User: The target is a DUF2188 domain-containing protein.

Target sequence: MSPRKTHHVAPDSQGGWNVKRGGAERVSKHFDTKKDAVDYGRQVSNNQNSELIIHGKDGRIQQSDSHGNDPCPPKDKNK

Starting nanobody sequence: QVQLQESGGGLVQPGGSLRLSCAASGRTFDEYLMGWFRQAPGKGREFVASILGVIDRLDYTDSVKGRFTISRDNAKNTMYLQMNNLKPEDTATYYCARSRSYSVATGSSEYAHWGQGTQVTVSS

Predicted complex (target, then binder):
Amino acid sequence: MSPRKTHHVAPDSQGGWNVKRGGAERVSKHFDTKKDAVDYGRQVSNNQNSELIIHGKDGRIQQSDSHGNDPCPPKDKNK
Amino acid sequence: QVQLQESGGGLVQPGGSLRLSCAASGRTFDEYLMGWFRQAPGKGREFVASILGVIDRLDYTDSVKGRFTISRDNAKNTMYLQMNNLKPEDTATYYCARSRSYSVATGSSEYAHWGQGTQVTVSS
């Protein structure tokens, strides 16, 4: 069936941080800081009912939010 | 189920090049972590390289940096390992592997699906 809708916050090999929608060929937006990338990532993942996955500098997952802009309460542990 | 099939191994002289291919079947090539491992006789499987397409991330073990390049072709559902300046210590059975994770991983136990392997022999 359809892949799960995801957004990813990840370091850019040339510096800074990217937000990329799962399945996209191109980065959605680039930021100088992780904080700004995470803030944007939460906004778009909420708006699109997608999971937000936050990667560390080593590419390993540090945090995963099943964050949805839906009537069910948010499931992430960073509220 | 994903099925993985390696090809492109062979005998090559030191300094030579080979390109390994890993064809995936059953589904469109997705954005989960894919990797190459190698195993020399009497040794465990050693991480060589990985590609995590969902965040455009490539990783290599130190001994192959600058010589090996991992890549993918989504239209062909195929991952590649270009191996240049090959050395005798690169001799091994090379395996492609797939995780069901969006996380970088270098341990073989973190990968769920494996190909059958292709032999690479670097000898004079």

Advisor: All structures and binding outcomes here are predictions, with no experimental measurements behind them.

User: Numbering sequentially along each chain, what do the binder mutations G53L and L58I do in round 1?

Advisor: Both sit in CDR2, where the G53 backbone hydrogen-bonds to target K20 and L58 has no steady target contact. Predicted binding is much stronger, and this variant becomes the parent sequence. L53 keeps the backbone bond and I58 stays off the target, while binder R57 stops packing against target G59 and binder Y102 leaves target T6. These contacts do not explain the gain.

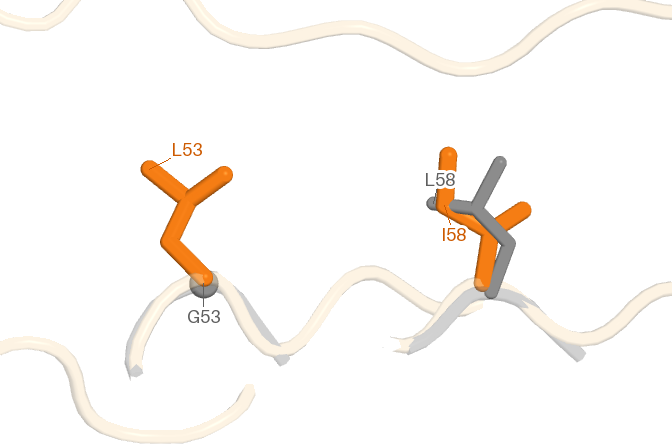
G53L and L58I, with old side chains gray and new ones orange; target residues, blue in other close-ups, are too distant to draw. The close-ups each come from a single predicted structure, whose polar contacts are dashed; the text goes by what most predictions agree on, which may be fewer bonds.

User: What about E31L and Y102E in round 2?

Advisor: E31 in CDR1 hydrogen-bonds to the backbone of target G23, and Y102 in CDR3 rests against target R4, H8 and I53. The pair is predicted to bind far worse. No reliable pose emerges, so new contacts are unknown. Trading an aromatic ring for a carboxylate may spoil the packing, though E31L could also contribute.

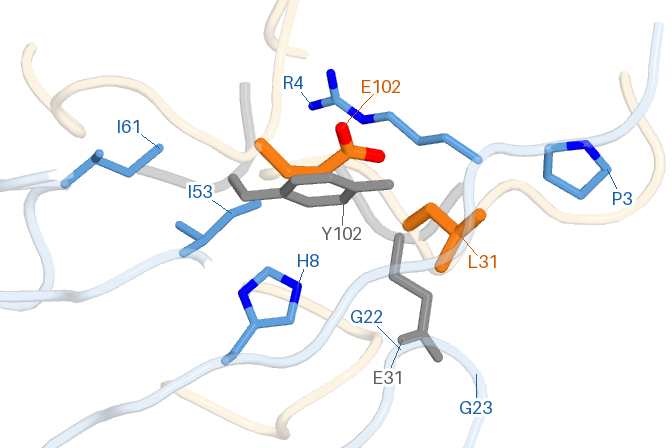
Y102E and E31L overlaid on the parent's pose, with target R4, H8, G23 and I53.

User: Round 3 combines I55H, Y102R and A105E. What happens?

Advisor: Binder I55 nestles against target H8, A10 and H55, binder Y102 meets target R4, H8 and I53, and binder A105 grazes target R60. Predicted binding is much weaker, with no trustworthy placement of the nanobody. Making both packing residues more polar is a plausible cause.

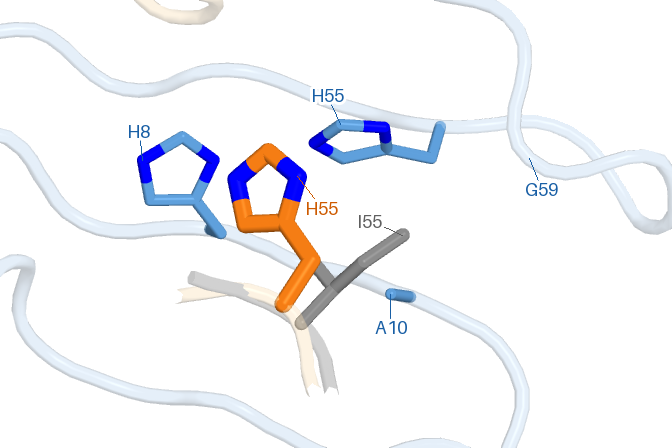
I55H overlaid on the parent's pose, with target H8, A10, H55 and G59.

User: How do L53Q and E110D fare in round 4?

Advisor: The binder's L53 backbone bonds to target K20, and E110 in CDR3 forms a salt bridge with target R60. These mutations are predicted to destabilize the complex greatly, and its geometry is uncertain. Aspartate keeps the charge but may be too short for the bridge; its effect cannot be separated from that of L53Q.

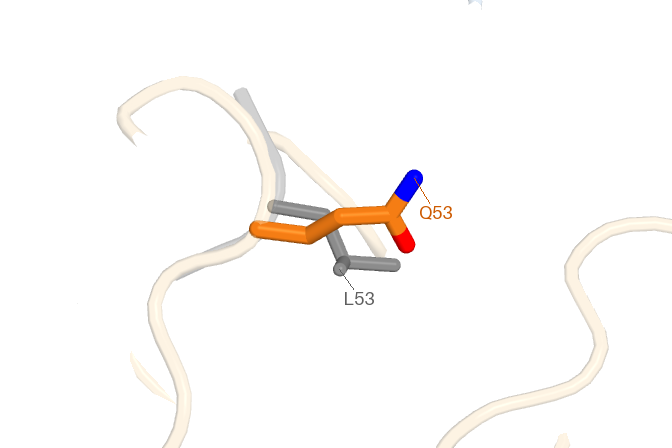
L53Q, with no target residue near enough to draw.

User: And R27Y, S101T and T106V in round 5?

Advisor: Binder R27, S101 and T106 only brush target M1, I61 and R60, respectively. The variant is predicted to bind far worse and has no dependable pose. Such light contacts do not account for the loss, although the CDR3 substitutions might alter that loop's shape.

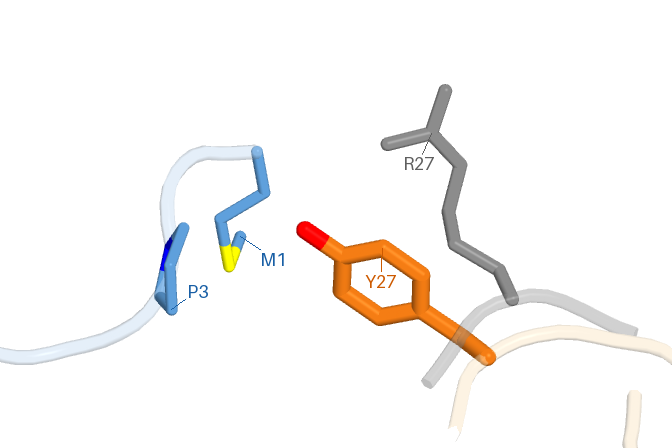
R27Y overlaid on the parent's pose, with target M1 and P3.

User: Round 6 brings D56G and Y102G. What follows?

Advisor: D56 in CDR2 makes a salt bridge with target K20, while binder Y102 lies against target R4, H8 and I53. Predicted binding is far weaker, and the arrangement is unresolved. Glycine supplies neither charge nor packing surface, and it may loosen both loops too.

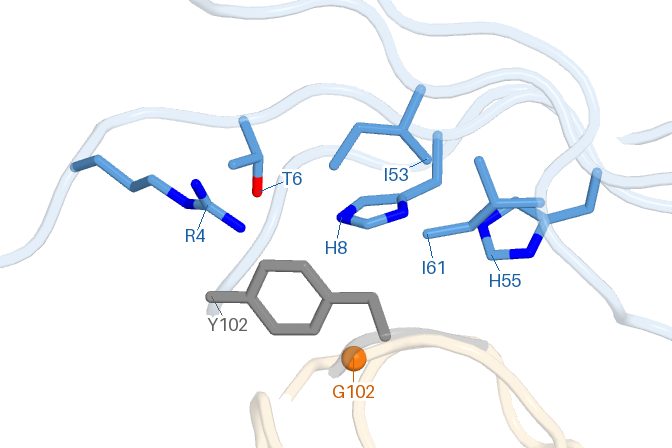
Y102G overlaid on the parent's pose, with target R4, T6, H8 and I53.

User: What do E31D, L53F and Y102M do in round 7?

Advisor: In the parent sequence, E31 bonds to target G23, the L53 backbone bonds to target K20, and Y102 contacts target R4, H8 and I53. This combination is predicted to bind worse. Binder F53 keeps the backbone bond and adds packing against target A24 and E25, but binder D31 has no lasting contact and M102 retains only target H8. The losses probably outweigh the added packing.

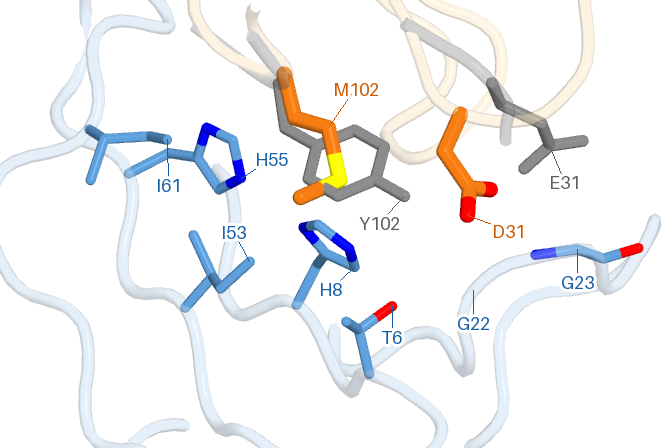
Y102M and E31D, with target T6, H8, G23 and I53.

User: What is the result of E31A, V54L and Y102E in round 8?

Advisor: Binder E31 bonds to target G23, and binder V54 and Y102 both lean on target H8, with the tyrosine also reaching target R4 and I53. Predicted binding is much weaker, without a credible pose. Disturbed packing around target H8 is a reasonable guess, though alanine also cannot make the glutamate's hydrogen bond.

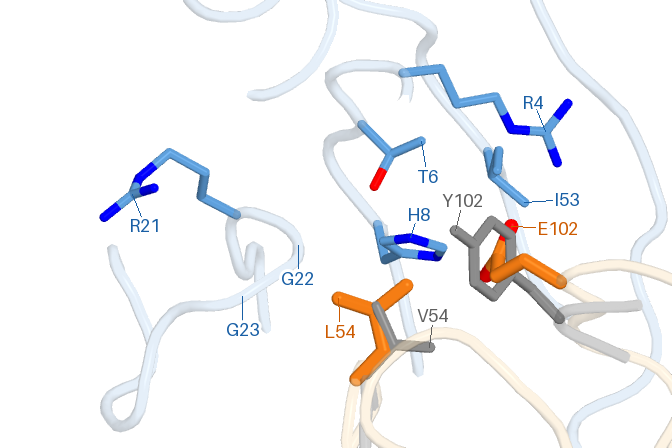
Y102E and V54L overlaid on the parent's pose, with target R4, H8, G22 and I53.

User: Round 9 pairs F29D with I58T. How does that go?

Advisor: Neither F29 in CDR1 nor I58 in CDR2 touches the target consistently. The pair is predicted to destabilize the complex. The new residues also stay off the target, yet binder E31 loses its bond to target G23 and binder D56 its bridge to target K20. Binder R57, Y102 and T106 gain contacts with target G59, T6 and R60, respectively. The original hydrophobic residues may help position the loops.

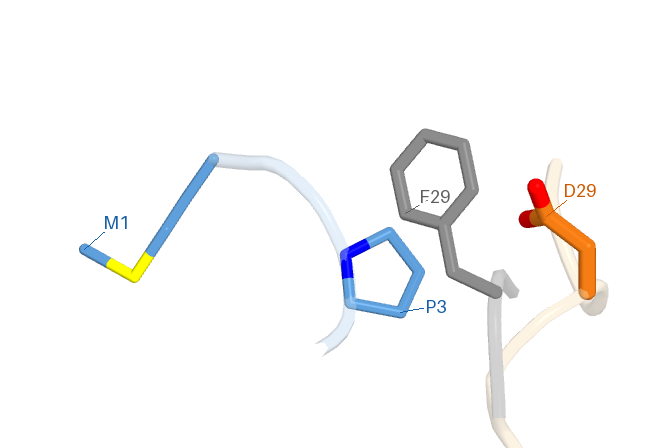
F29D, with target M1 and P3.

User: What about F29D, L53W and S103D in round 10?

Advisor: Binder F29 has no regular target partner, the L53 backbone bonds to target K20, and S103 in CDR3 packs against target I61 and bonds to its backbone. The variant is predicted to bind much worse. Binder D29 stays unengaged, W53 keeps its bond, and D103 holds target I61 while adding packing and a salt bridge with target R60. However, the pose shifts and binder V104 loses its backbone bond to target G59, which may cost more than the new bridge provides.

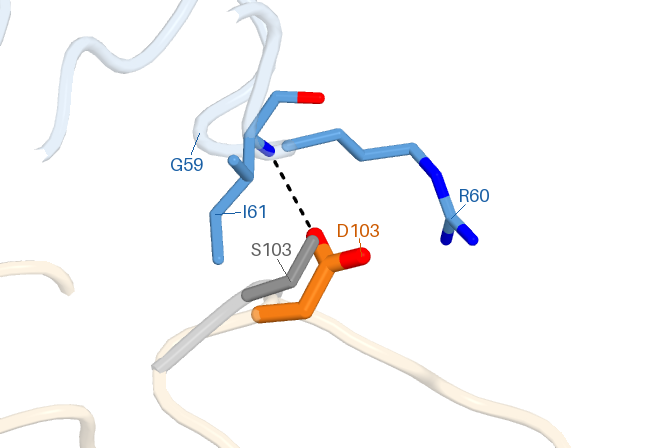
S103D, with target G59, R60 and I61.

User: How do L33P and L53W turn out in round 11?

Advisor: L33 in CDR1 makes no persistent target contact, and binder L53 has its backbone bond to target K20. Predicted binding is far weaker. Binder P33 remains off the target, while W53 packs against target E25 and gives up that bond. Binder D56 loses its bridge to target K20, and binder E31 switches from target G23 to T6 and H8. Either proline's rigidity or tryptophan's bulk could be disturbing the hold on target K20.

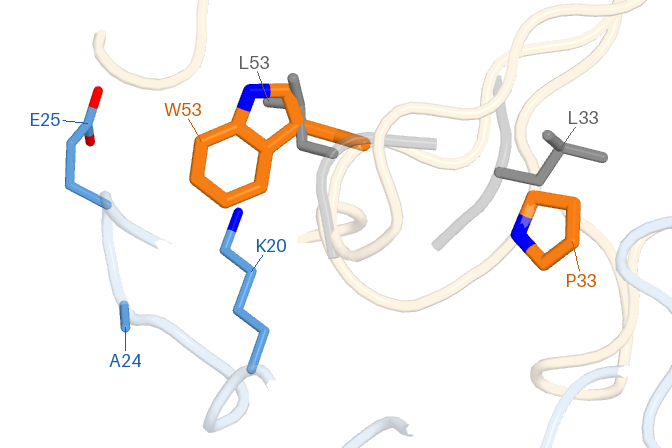
L53W and L33P, with target K20, A24 and E25.

User: Round 12 has E31T and T106S. What is their effect?

Advisor: Binder E31 bonds to the target G23 backbone, and binder T106 just skims target R60. The mutations are predicted to destabilize the complex severely, leaving no clear pose. Threonine may be too short to reach target G23, but that hardly explains so large a loss.

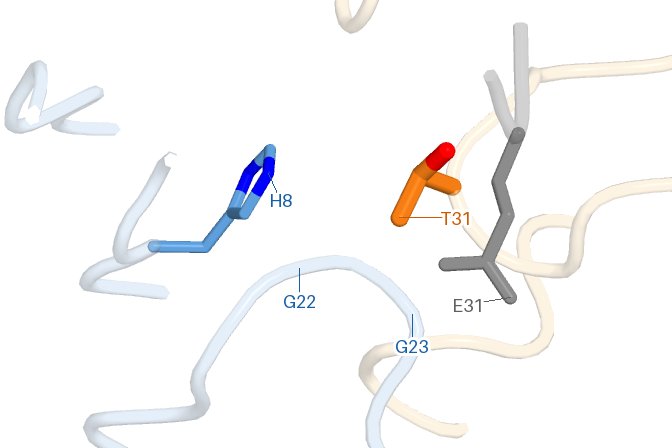
E31T, with target H8, G22 and G23.

User: And R57H with S103K in round 13?

Advisor: R57 in CDR2 hydrogen-bonds to the backbones of target K57 and D58 and packs against the latter; binder S103 holds target I61. This variant is predicted to bind far worse and cannot be placed reliably. Histidine probably lacks arginine's reach, and lysine may be repelled by target R60.

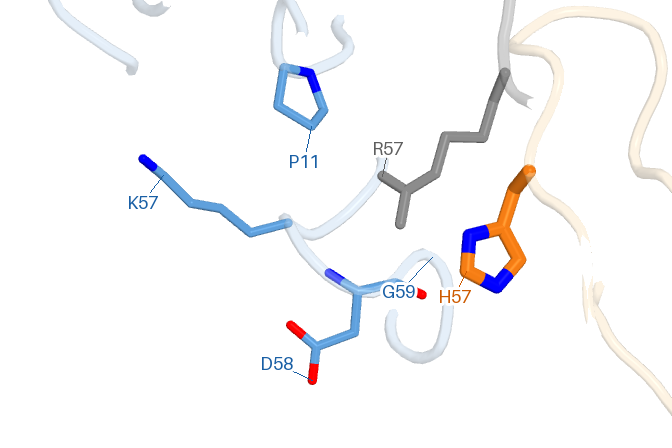
R57H, with target P11, K57, D58 and G59.

User: What comes of I55L and V104I in round 14?

Advisor: Binder I55 fits against target H8, A10 and H55. Binder V104 rests on target G59, and its backbone bonds to target G59 and R60. Predicted binding is much weaker, and the new contacts are undetermined. Both mutations preserve hydrophobicity, which suggests that exact shape matters at one or both sites.

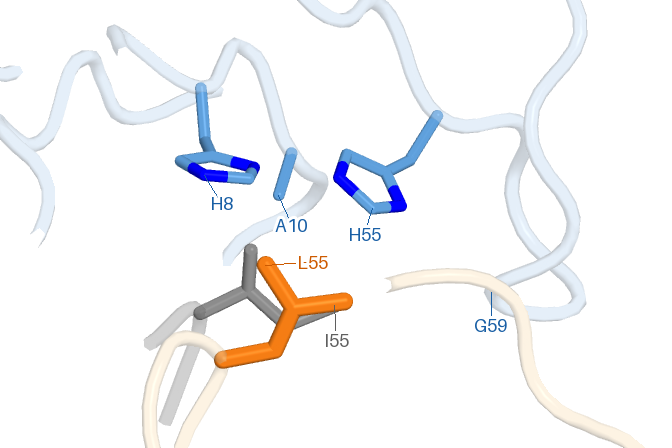
I55L, with target H8, A10, H55 and G59.

User: Round 15 introduces D56W and A105Q. What happens?

Advisor: Binder D56 pairs with the charge of target K20, and binder A105 lightly touches target R60. The result is predicted to bind much worse. In a shifted pose, binder W56 only grazes target K20 and E25, Q105 finds no steady partner, and L53 loses its backbone bond to target K20. Removing the salt bridge is a likely contributor.

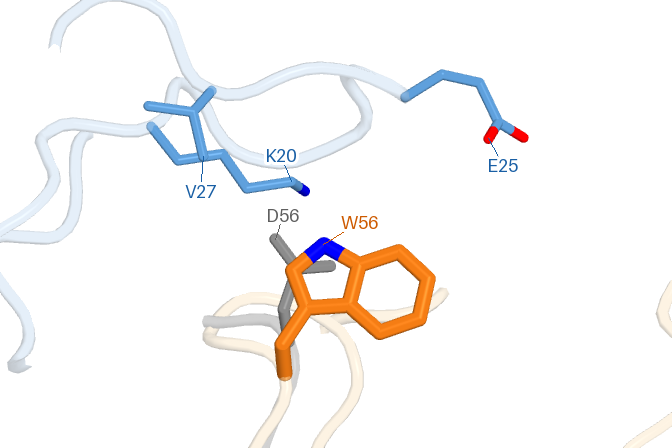
D56W, with target K20, E25 and V27.

User: How about Y102I and V104R in round 16?

Advisor: Binder Y102 covers target R4, H8 and I53, while binder V104 lies along target G59 and R60. Predicted binding is far weaker, with no convincing pose. Isoleucine lacks the ring's broad face, and arginine puts positive charge near target R60, so either could be responsible.

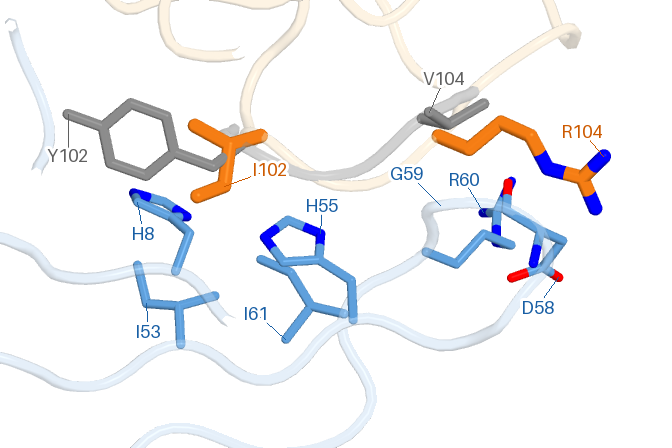
Y102I and V104R overlaid on the parent's pose, with target H8, I53, G59 and R60.

User: What do Y32R and Y102H do in round 17?

Advisor: Y32 in CDR1 brushes target R4, and binder Y102 packs against target R4, H8 and I53. Together the mutations are predicted to destabilize the complex greatly. Binder R32 has no stable contact, and H102 keeps target H8 and I53 but not R4. A smaller ring or a positive charge near target R4 might hurt, though the contact changes are modest for such a loss.

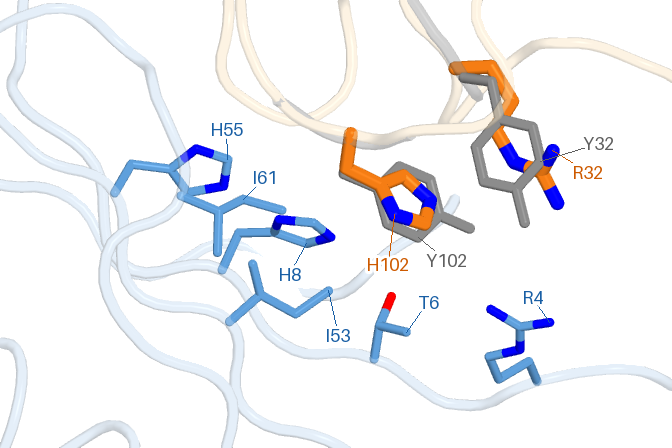
Y102H and Y32R, with target R4, T6, H8 and I53.

User: Round 18 combines R27Y, F29N and L53P. How does it fare?

Advisor: Binder R27 grazes target M1, binder F29 has no steady target contact, and the L53 backbone bonds to target K20. The variant is predicted to bind better and becomes the parent sequence. Binder Y27 and N29 make no lasting target contact, P53 keeps the backbone bond, and E31 now packs against target G23 instead of bonding to it. Proline may steady CDR2, but the contacts do not explain the gain, and no single mutation can be credited.

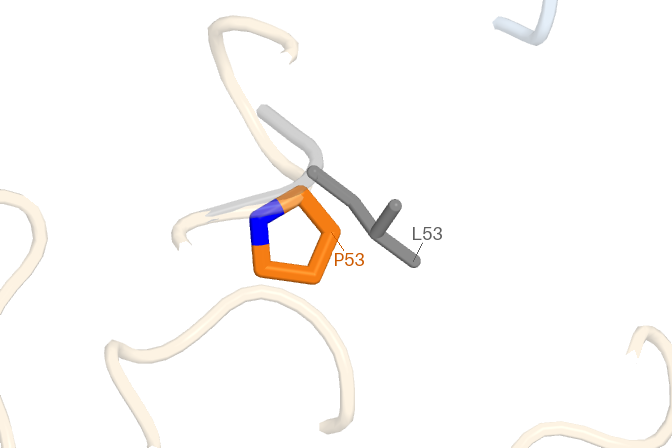
L53P, with no target residue close enough to show.

User: What about L52H, V54E and I55T in round 19?

Advisor: In CDR2, L52 skims target G59, V54 leans on target H8, and I55 meets target H8, A10 and H55. Predicted binding is much weaker than for the new parent sequence, and the pose is uncertain. Turning this hydrophobic stretch polar probably undermines its packing.

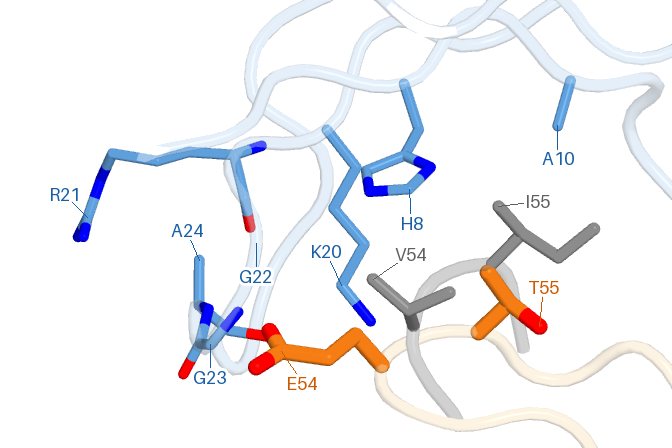
V54E and I55T overlaid on the parent's pose, with target H8, A10, K20 and G23.

User: Which design is best overall?

Advisor: The round 18 design, carrying R27Y, F29N, G53P and L58I, is predicted to bind far better than the starting nanobody, and its interface is modelled with confidence.

Final sequence: QVQLQESGGGLVQPGGSLRLSCAASGYTNDEYLMGWFRQAPGKGREFVASILPVIDRIDYTDSVKGRFTISRDNAKNTMYLQMNNLKPEDTATYYCARSRSYSVATGSSEYAHWGQGTQVTVSS

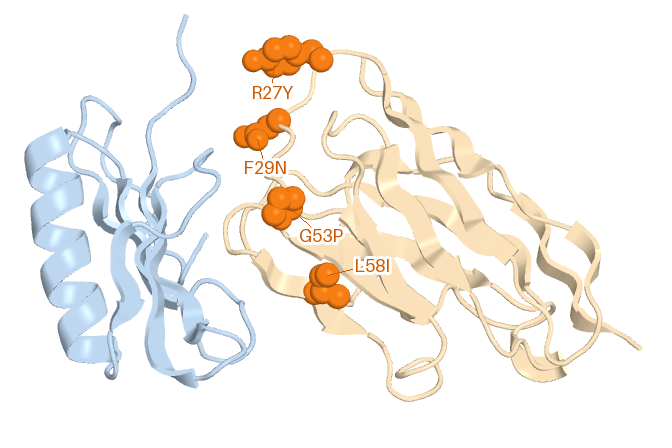
The whole final complex, with the target pale blue, the binder pale orange and side chains that differ from the start as orange spheres.

User: What does this target want from a binder?

Advisor: The predictions favor close hydrophobic packing around target H8. Binder V54 and I55 supply branched side chains, with I55 also reaching target A10 and H55, and binder Y102 lays an aromatic ring against target H8 and I53. Around that patch, they favor acidic binder residues, D56 and E110, opposite target K20 and R60. The target loop from K57 to I61 is held by the binder's long R57, small polar S103 and V104 backbone, while binder E31 rests against target G23.

The predicted gains come from combinations at binder positions 27, 29, 53 and 58, where the favored side chains make no steady target contact, though other combinations involving those sites fare worse. Every round changes several residues, so individual preferences remain inferences. On that basis, the predictions favor keeping the interface side chains and avoiding polar or reshaped replacements around target H8, positive charge near target R60, loss of the salt bridges, and added contacts that come at the expense of existing backbone bonds.